User: The target is a DUF3019 domain-containing protein from Gammaproteobacteria.

Target sequence: MKNKYQFIFSIFLLSILQASIAAGQDHKGSITLSLKPKECVVFKEGDKCYASVKVKWSASESNAICLFRNPGGVKLECWSGVSDGRFSEDLVMEEPVDYYLANAGDSEILIKQTLTLSWVYEKSSRPEQTWRIF

Starting nanobody: QVQLVESGGGSVQAGGSLRLSCAASGYTSSISSMAWFRQAPGKGDERVAVIIIPIGETNYADSVKGRFTISQDNAKNTVYLQMNSLKPEDTALYYCASITVDDRGGIRYNWGQGTQVTVSS

Here is the predicted structure of the unmutated complex.
């Protein structure tokens, strides 16, 4: 019992420490990135999905940064001398799409957000609200 | 809310043609895609054809490629399914569906009640 509790306690502490470090270093300290929508939905796996995507970012400092989209590493827009920015595009996607900010100078990736792709189950999700008429 | 009403079903001999219509009403400006589904007796639902409303791009189930065509009206509130070279296995309840995305990114699914297609050999 004592060994089980110590192992669980140690694993839990290690997990909390790693999560706290990652969150503080990658996300909360200097920069945010948001997508609308966060999800694109199709009727069936393999269908293309259209999204009108709005991207917003803000930072505690003004830096030279660029917005990119994967797959393809497509450079979308760059900023300098500002601490926030916005970008919009119409996108047709067949797989999840990553939006990320990178430093203009050394191309260091600062933050990433994913626009996910999901689909409705093949079987109908029609509500069974109707009484069956015989 | 989006309401969908199908029409154009009926009985036809094998090799014949039918044209189905799906009229959408209500808050139709947020429709991102529309599709035709069918449910044959004793089988699950099959997504037969889909159209991406803003751009008109289409896709089809392999079972109907080359025989069925989905299209939209200029008003973008009505989609059609042209069904040619009909086979007895195309016999099913055909219904349309829509996906809407609101200003906040909320996603809704809507389904019509369907229209029966019967293909006799």
């Amino acid at each position: 019992m004592k060994n089980k509790y110590q192992f669980i306690f140690s694993i839990f502490l290690l997990s909390i420490l790693q999560a706290s470090i990652a969150a503080g270093q990658d996300h909360k300290g200097s920069i945010t990135l948001s997508l609308k929508p966060k999800e694109c939905v199709v009727f069936k796996e393999g269908d293309k999905c259209y999204a009108s995507v709005k991207v917003k970012w803000s930072a505690s400092e003004s830096n030279a940064i660029c917005l990119f989209r994967n797959p393809g590493g497509v450079k979308l827009e760059c900023w300098s001398g500002v601490s926030d920015g916005r970008f919009s595009e119409d996108l047709v996607m067949e797989e999840p799409v990553d939006y990320y900010l990178a430093n203009a100078g050394d191309s260091e990736i600062l933050i990433k957000q994913t626009l996910t792709l999901s689909w409705v189950y093949e079987k109908s999700s029609r509500p069974e609200q109707t009484w069956r008429i015989f | 809310q989006v309401q969908l009403v199908e029409s154009g079903g009926g009985s036809v001999q094998a090799g014949g043609s039918l044209r189905l219509s799906c009229a959408a009403s209500g808050y139709t400006s947020s429709i991102s895609s529309m599709a035709w589904f069918r449910q044959a007796p004793g089988k699950g639902d099959e997504r037969v054809a889909v159209i991406i409303i803003p751009i008109g791009e289409t896709n089809y189930a392999d079972s109907v490629k080359g025989r069925f065509t989905i299209s939209q009206d200029n008003a973008k509130n009505t989609v059609y399914l042209q069904m040619n070279s009909l086979k007895p296995e195309d016999t099913a309840l055909y219904y349309c569906a829509s996906i809407t995305v609101d200003d906040r990114g909320g996603i809704r699914y809507n389904w019509g009640q369907g229209t029966q297609v019967t293909v006799s050999s």

Model: Every structure and effect on binding described here is a computer prediction, not a measurement.

User: Numbering each chain sequentially, what do V50T and I52M in the binder's CDR2 do?

Model: Val50 rests against the target's Phe43, and Ile52 against its Lys48 and Tyr50. The pair is predicted to be damaging, so the starting design remains the running best. Both new residues keep those contacts and Met52 also reaches target Cys49, but the binder shifts and its Asn59 loses a hydrogen bond to target Asp47. A hydroxyl may suit the phenyl ring poorly, or methionine may displace the loop; the two effects cannot be separated.

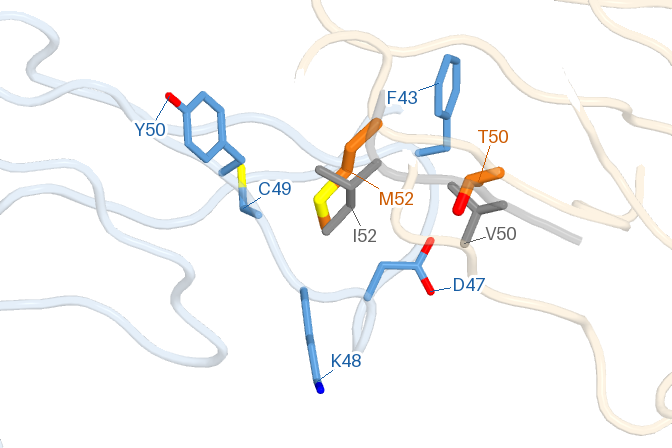
V50T and I52M near target Phe43, Lys48 and Tyr50, with old side chains gray, new ones orange and target residues blue. Each close-up shows one of several predicted models, with close polar atoms joined by dashes; the text follows the consensus of the predictions, so the two can differ.

User: What about S98T in CDR3?

Model: Ser98 only grazes the target's Phe43. Predicted affinity is lower with threonine. The contact stays marginal while the binder moves, so the added methyl may disturb the base of the loop, though the contacts give no clear explanation.

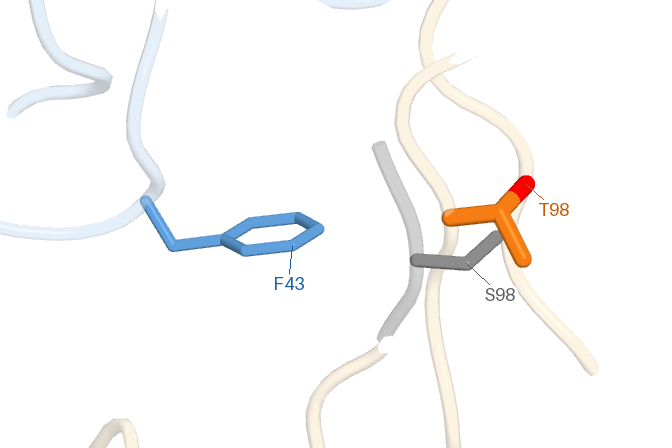
S98T beside target Phe43.

User: How does A35R in CDR1 fare?

Model: Ala35 sits against the target's Phe43. This substitution is predicted to be severely damaging. No reliable binding arrangement emerges, probably because a long, charged side chain cannot fit where a methyl group meets the aromatic ring.

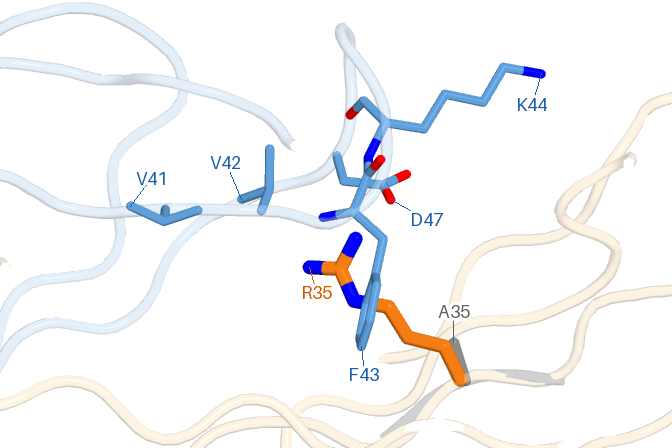
A35R laid onto the earlier design's pose, near target Val42, Phe43 and Lys44.

User: And V50N together with I99D?

Model: Val50 touches the target's Phe43, while Ile99 in CDR3 lies across its Val41, Val42 and Phe43. Predicted affinity is far lower. The mutant cannot be placed on the target with confidence. Burying an amide and a carboxylate against this hydrophobic stretch would likely be costly, although neither substitution is tried alone.

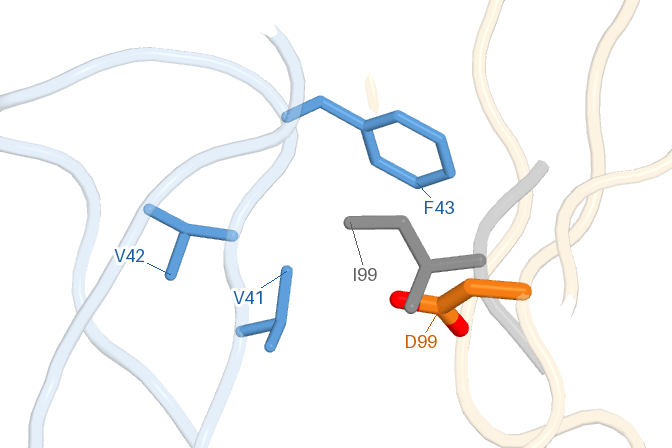
I99D beside target Val41, Val42 and Phe43.

User: What happens with S33R, E57P and I107A?

Model: Ser33 in CDR1 brushes target Phe43, Glu57 in CDR2 forms a salt bridge with target Lys48, and Ile107 in CDR3 leans on target Val41. The combination is predicted to be very damaging, and the bound arrangement becomes uncertain. Any of them could contribute: arginine adds bulk near Phe43, proline removes the charge that pairs with Lys48, and alanine offers Val41 less surface.

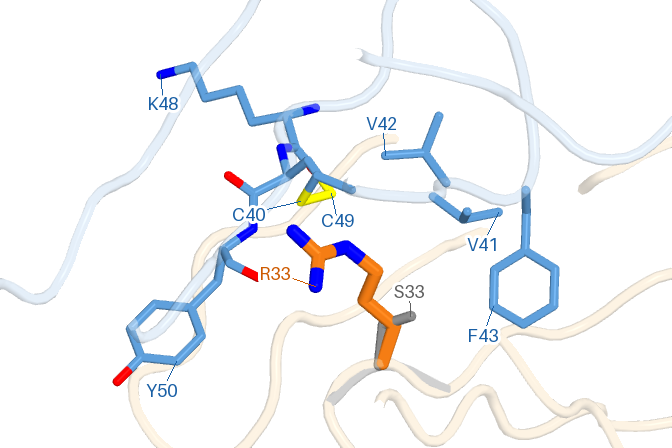
S33R laid onto the earlier design's pose, near target Phe43, Lys48 and Tyr50.

User: What about S33D with S98L?

Model: Both serines lie at the fringe of the target's Phe43. This mutant has much lower predicted affinity, with no dependable model of the complex. A charge at 33 or a larger side chain at 98 may upset the fit around that ring.

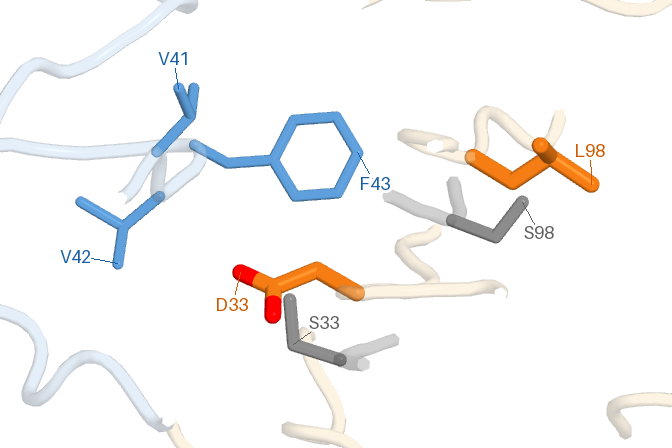
S33D and S98L near target Val41, Val42 and Phe43.

User: What does S32T do?

Model: Ser32 in CDR1 makes no consistent contact with the target. The substitution is predicted to be tolerated, with about the same result as the running best, and is not carried forward. Thr32 also finds no lasting partner, which probably explains why its extra methyl matters little.

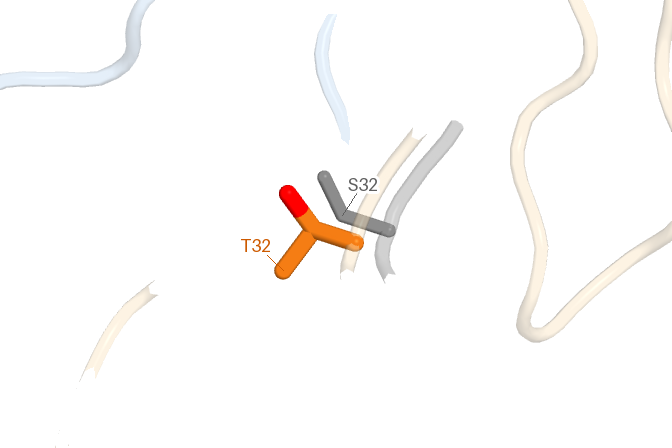
S32T, with no target residue close enough to draw.

User: And S33D paired with N59Y?

Model: Ser33 skims the target's Phe43, and Asn59 in CDR2 hydrogen-bonds to its Asp47. Predicted affinity is far lower. The binder moves, Asp33 presses against Phe43, and Tyr59 gives up the hydrogen bond for a faint touch on target Lys48. Both a charge against a nonpolar ring and the loss of a polar partner are plausible causes.

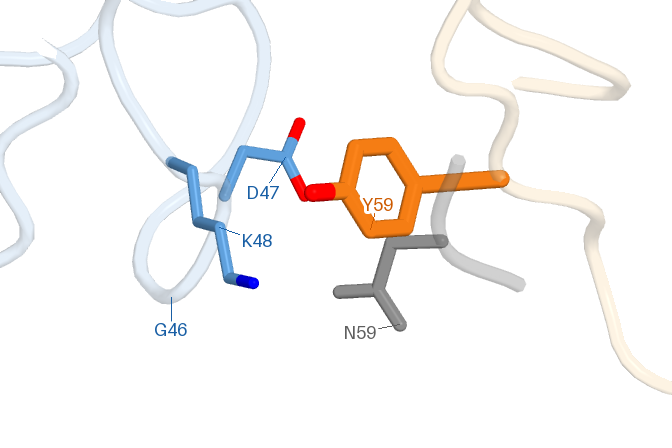
N59Y near target Gly46, Asp47 and Lys48.

User: How about V101Y and R104D in CDR3?

Model: Neither Val101 nor Arg104 holds a steady contact with the target. The pair is predicted to be advantageous and becomes the running best. The binder repositions, with Tyr101 lying against target Pro37 and hydrogen-bonding to the backbone of target Val41, while Asp104 just reaches target Lys36. Tyrosine seems to extend the interface, since its ring suits proline's nonpolar surface and its hydroxyl can bond to exposed backbone. Aspartate may also be a better neighbour for lysine than arginine is, so neither takes sole credit.

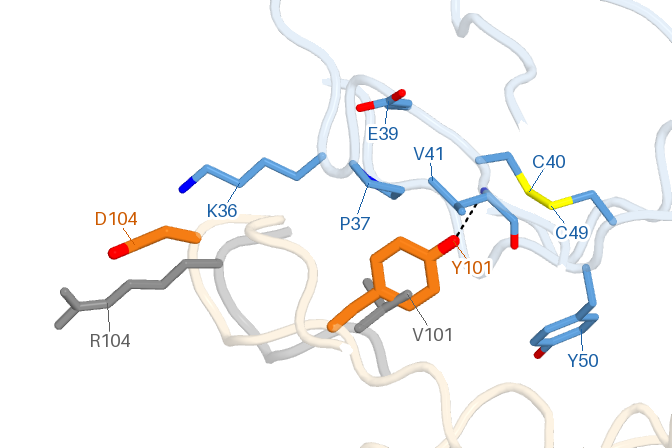
V101Y and R104D near target Lys36, Pro37 and Val41.

User: On that background, what does I99W do?

Model: Ile99 spans the target's Val41, Val42 and Phe43. Tryptophan gives lower predicted affinity. It keeps Val41 and Phe43 and bonds to the Val41 backbone, but loses Val42 as the binder shifts. Binder Tyr101 moves its hydrogen bond to the backbone of target Glu39, the backbone of binder Asp103 bonds to target Lys36, and binder Gln39 loses a bond to target Arg126. The large indole may force a rearrangement that the new bonds do not repay.

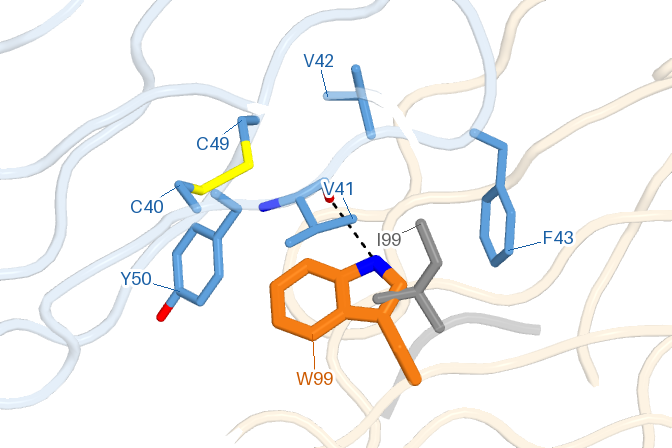
I99W beside target Val41, Val42 and Phe43.

User: What about N59E, S98P and Y109W?

Model: Asn59 bonds to target Asp47, and Ser98 grazes target Phe43. Tyr109 in CDR3 touches the target's Val41 and Val120, with its backbone bonded to target Thr130. The mutant is predicted to be highly damaging. Glu59 has no stable partner, Pro98 remains marginal, and Trp109 keeps only Val120. Binder Gln39 and Arg47 lose contacts with target Arg126 and Lys44 respectively, although the Asp103 backbone bond to target Lys36 appears. Repulsion from Asp47, backbone strain from proline and tryptophan's bulk could each play a part.

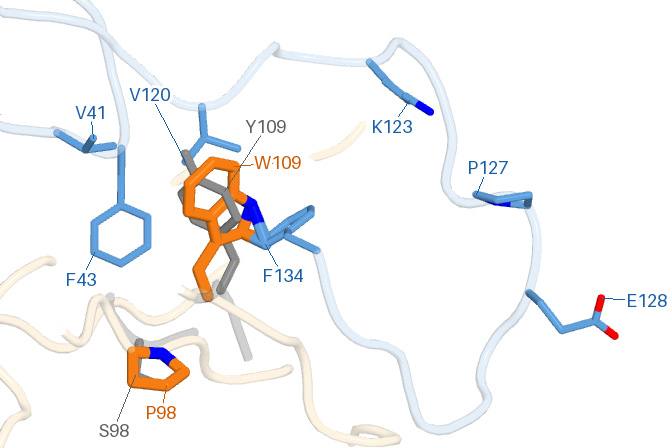
Y109W and S98P near target Val41, Phe43 and Val120.

User: And N59D alone?

Model: Asn59 offers its amide to the target's Asp47. With aspartate, predicted affinity is lower. The hydrogen bond gives way to neighbouring negative charges, and binder Gln39 and Ile55 lose their respective contacts with target Arg126 and Tyr50. Because asparagine and aspartate are nearly the same shape, the likely cause is the swap of a hydrogen-bond donor for a repelling charge.

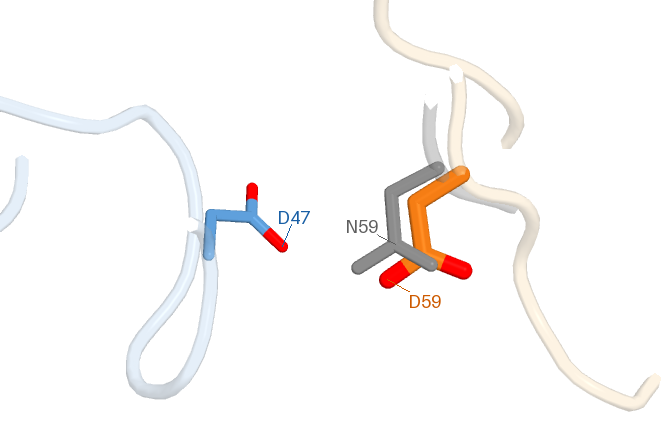
N59D beside target Asp47.

User: What comes of N59G, S98N and Y101L?

Model: Asn59 bonds to target Asp47, Ser98 brushes target Phe43, and Tyr101 engages the target's Pro37 and Val41 backbone. Together the substitutions are predicted to be severely damaging, and no trustworthy complex emerges. Neither glycine nor leucine can make a side-chain hydrogen bond, which may loosen separate parts of the interface at once. Asn98 could add to the harm.

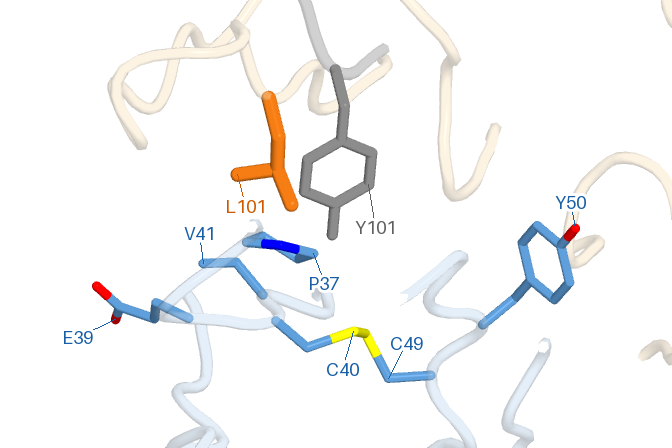
Y101L near target Pro37, Glu39 and Val41.

User: How does I107P fare?

Model: In the running best, Ile107 lies against the target's Glu39 and Val41. Predicted affinity is higher, and this mutant becomes the running best. Pro107 retains only Val41, while the backbone of binder Asp103 gains a hydrogen bond to target Lys36. That bond also appears in poorer mutants, so it is unlikely to be the whole explanation. Proline may steady CDR3 in a useful shape while still giving Val41 a nonpolar partner.

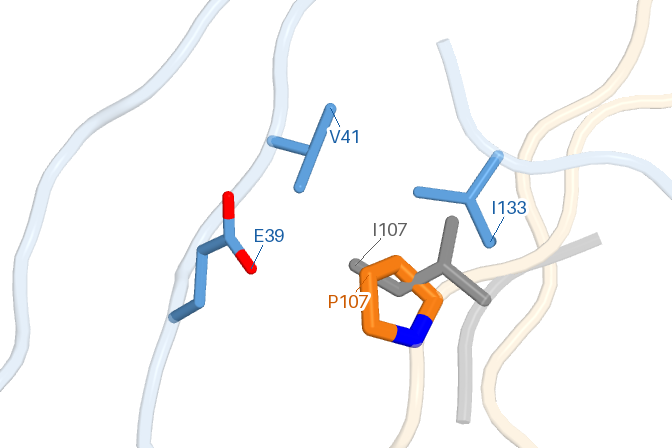
I107P near target Glu39, Val41 and Ile133.

User: What about T100S, G106E and Y109I, all in CDR3?

Model: Thr100 and Gly106 have no regular target partner, and Tyr109 rests on the target's Val41 and Val120. The set is predicted to be advantageous, so all three join the running best. Ser100 and Glu106 still make no steady contact, Ile109 meets target Trp131 instead of the valines, and binder Tyr95 leaves target Arg126. A good hydrophobic fit between isoleucine and the indole is a plausible reason, but the other substitutions could act through loop shape.

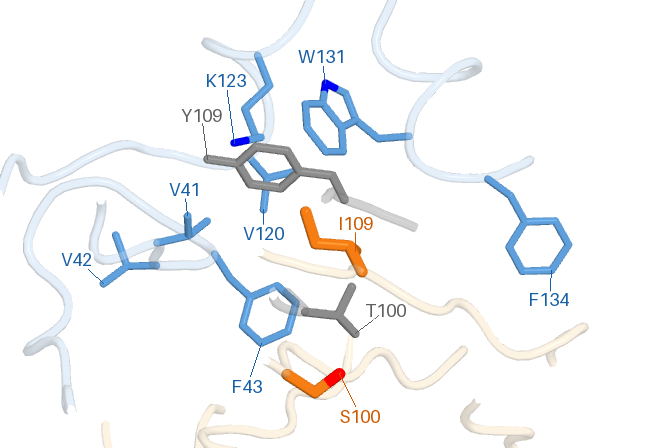
Y109I and T100S near target Val41, Val120 and Trp131.

User: What does S32A do?

Model: Ser32 now lightly touches the target's Tyr50. Predicted affinity is essentially unchanged, and the running best keeps serine. Ala32 makes the same glancing contact, suggesting that the hydroxyl contributes little.

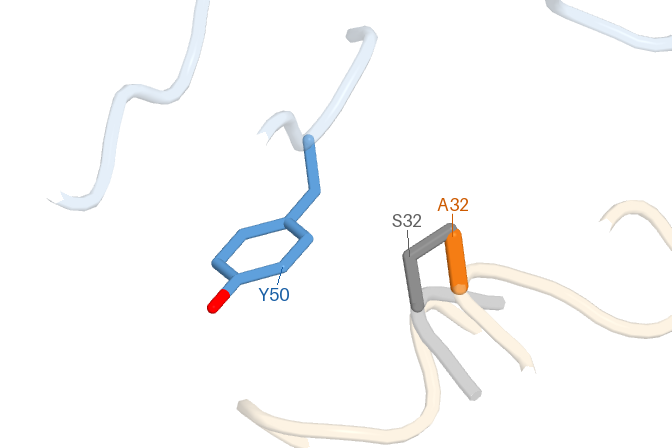
S32A beside target Tyr50.

User: And S33A with G105I?

Model: Ser33 skims target Phe43, and Gly105 in CDR3 just reaches the target's Lys36 and Pro37. The pair is predicted to be damaging and is not kept. Ala33 still grazes Phe43, and Ile105 brushes target Pro37 and Lys38. Binder Tyr95 and the backbone of binder Gly112 even gain contacts with target Arg126, so the contacts do not explain the decline. The loop may need glycine's flexibility, or position 33 may need serine.

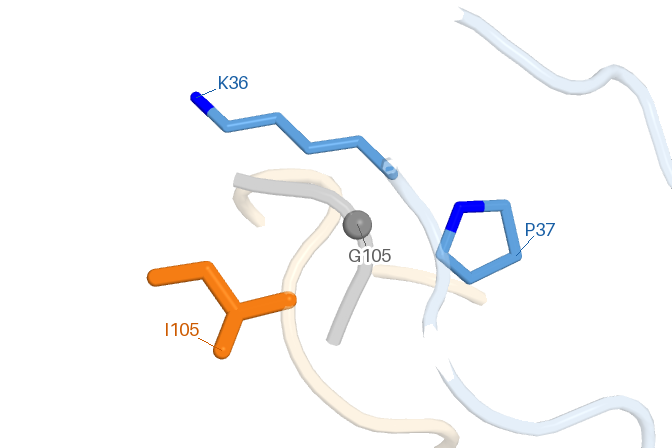
G105I near target Lys36 and Pro37.

User: Which design is best overall?

Model: It carries T100S, V101Y, R104D, G106E, I107P and Y109I, all in CDR3. Its predicted affinity is far higher than that of the starting design, and its interface is modelled with confidence.

Final sequence: QVQLVESGGGSVQAGGSLRLSCAASGYTSSISSMAWFRQAPGKGDERVAVIIIPIGETNYADSVKGRFTISQDNAKNTVYLQMNSLKPEDTALYYCASISYDDDGEPRINWGQGTQVTVSS

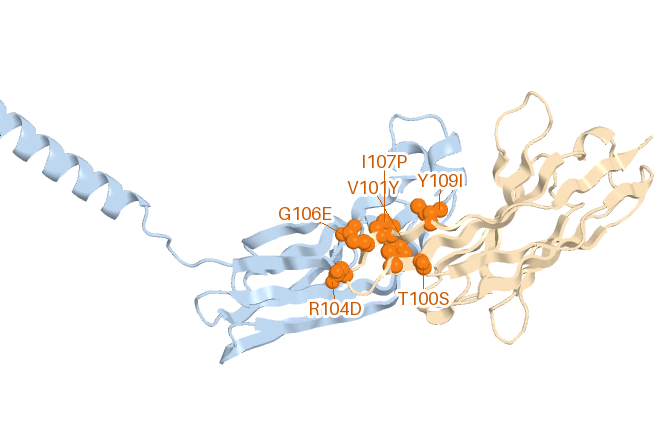
The whole final complex, with the target pale blue, the binder pale orange and side chains that differ from the start as orange spheres.

User: What does this target want from a binder?

Model: The predictions favor a nonpolar pocket for the target's Phe43, built from binder Ala35, Phe37, Val50, Ala97 and Ile99, with a small side chain at 35 and aliphatic ones at 50 and 99. Beside it, binder Arg47 and Asn59 pair with target Asp47, binder Glu57 pairs with target Lys48, and binder Ile52 and Pro54 cover target Tyr50.

In CDR3 they favor proline at 107 against target Val41. They also favor tyrosine at 101 for the target's Pro37 and Val41 backbone, and isoleucine at 109 for its Trp131, though both arrive alongside other substitutions. In the final model, framework Gln39, Asp45 and Tyr95 hold target Arg132, and framework Trp111 meets target Val120 and Trp131, but no mutant tests these positions.

Binder position 32 accepts the small replacements tried, whereas every mutant that alters Ser33 or Ser98 fares worse. The predictions argue against added charge, polarity or bulk around target Phe43, and against an acid in place of the hydrogen-bond donor facing target Asp47.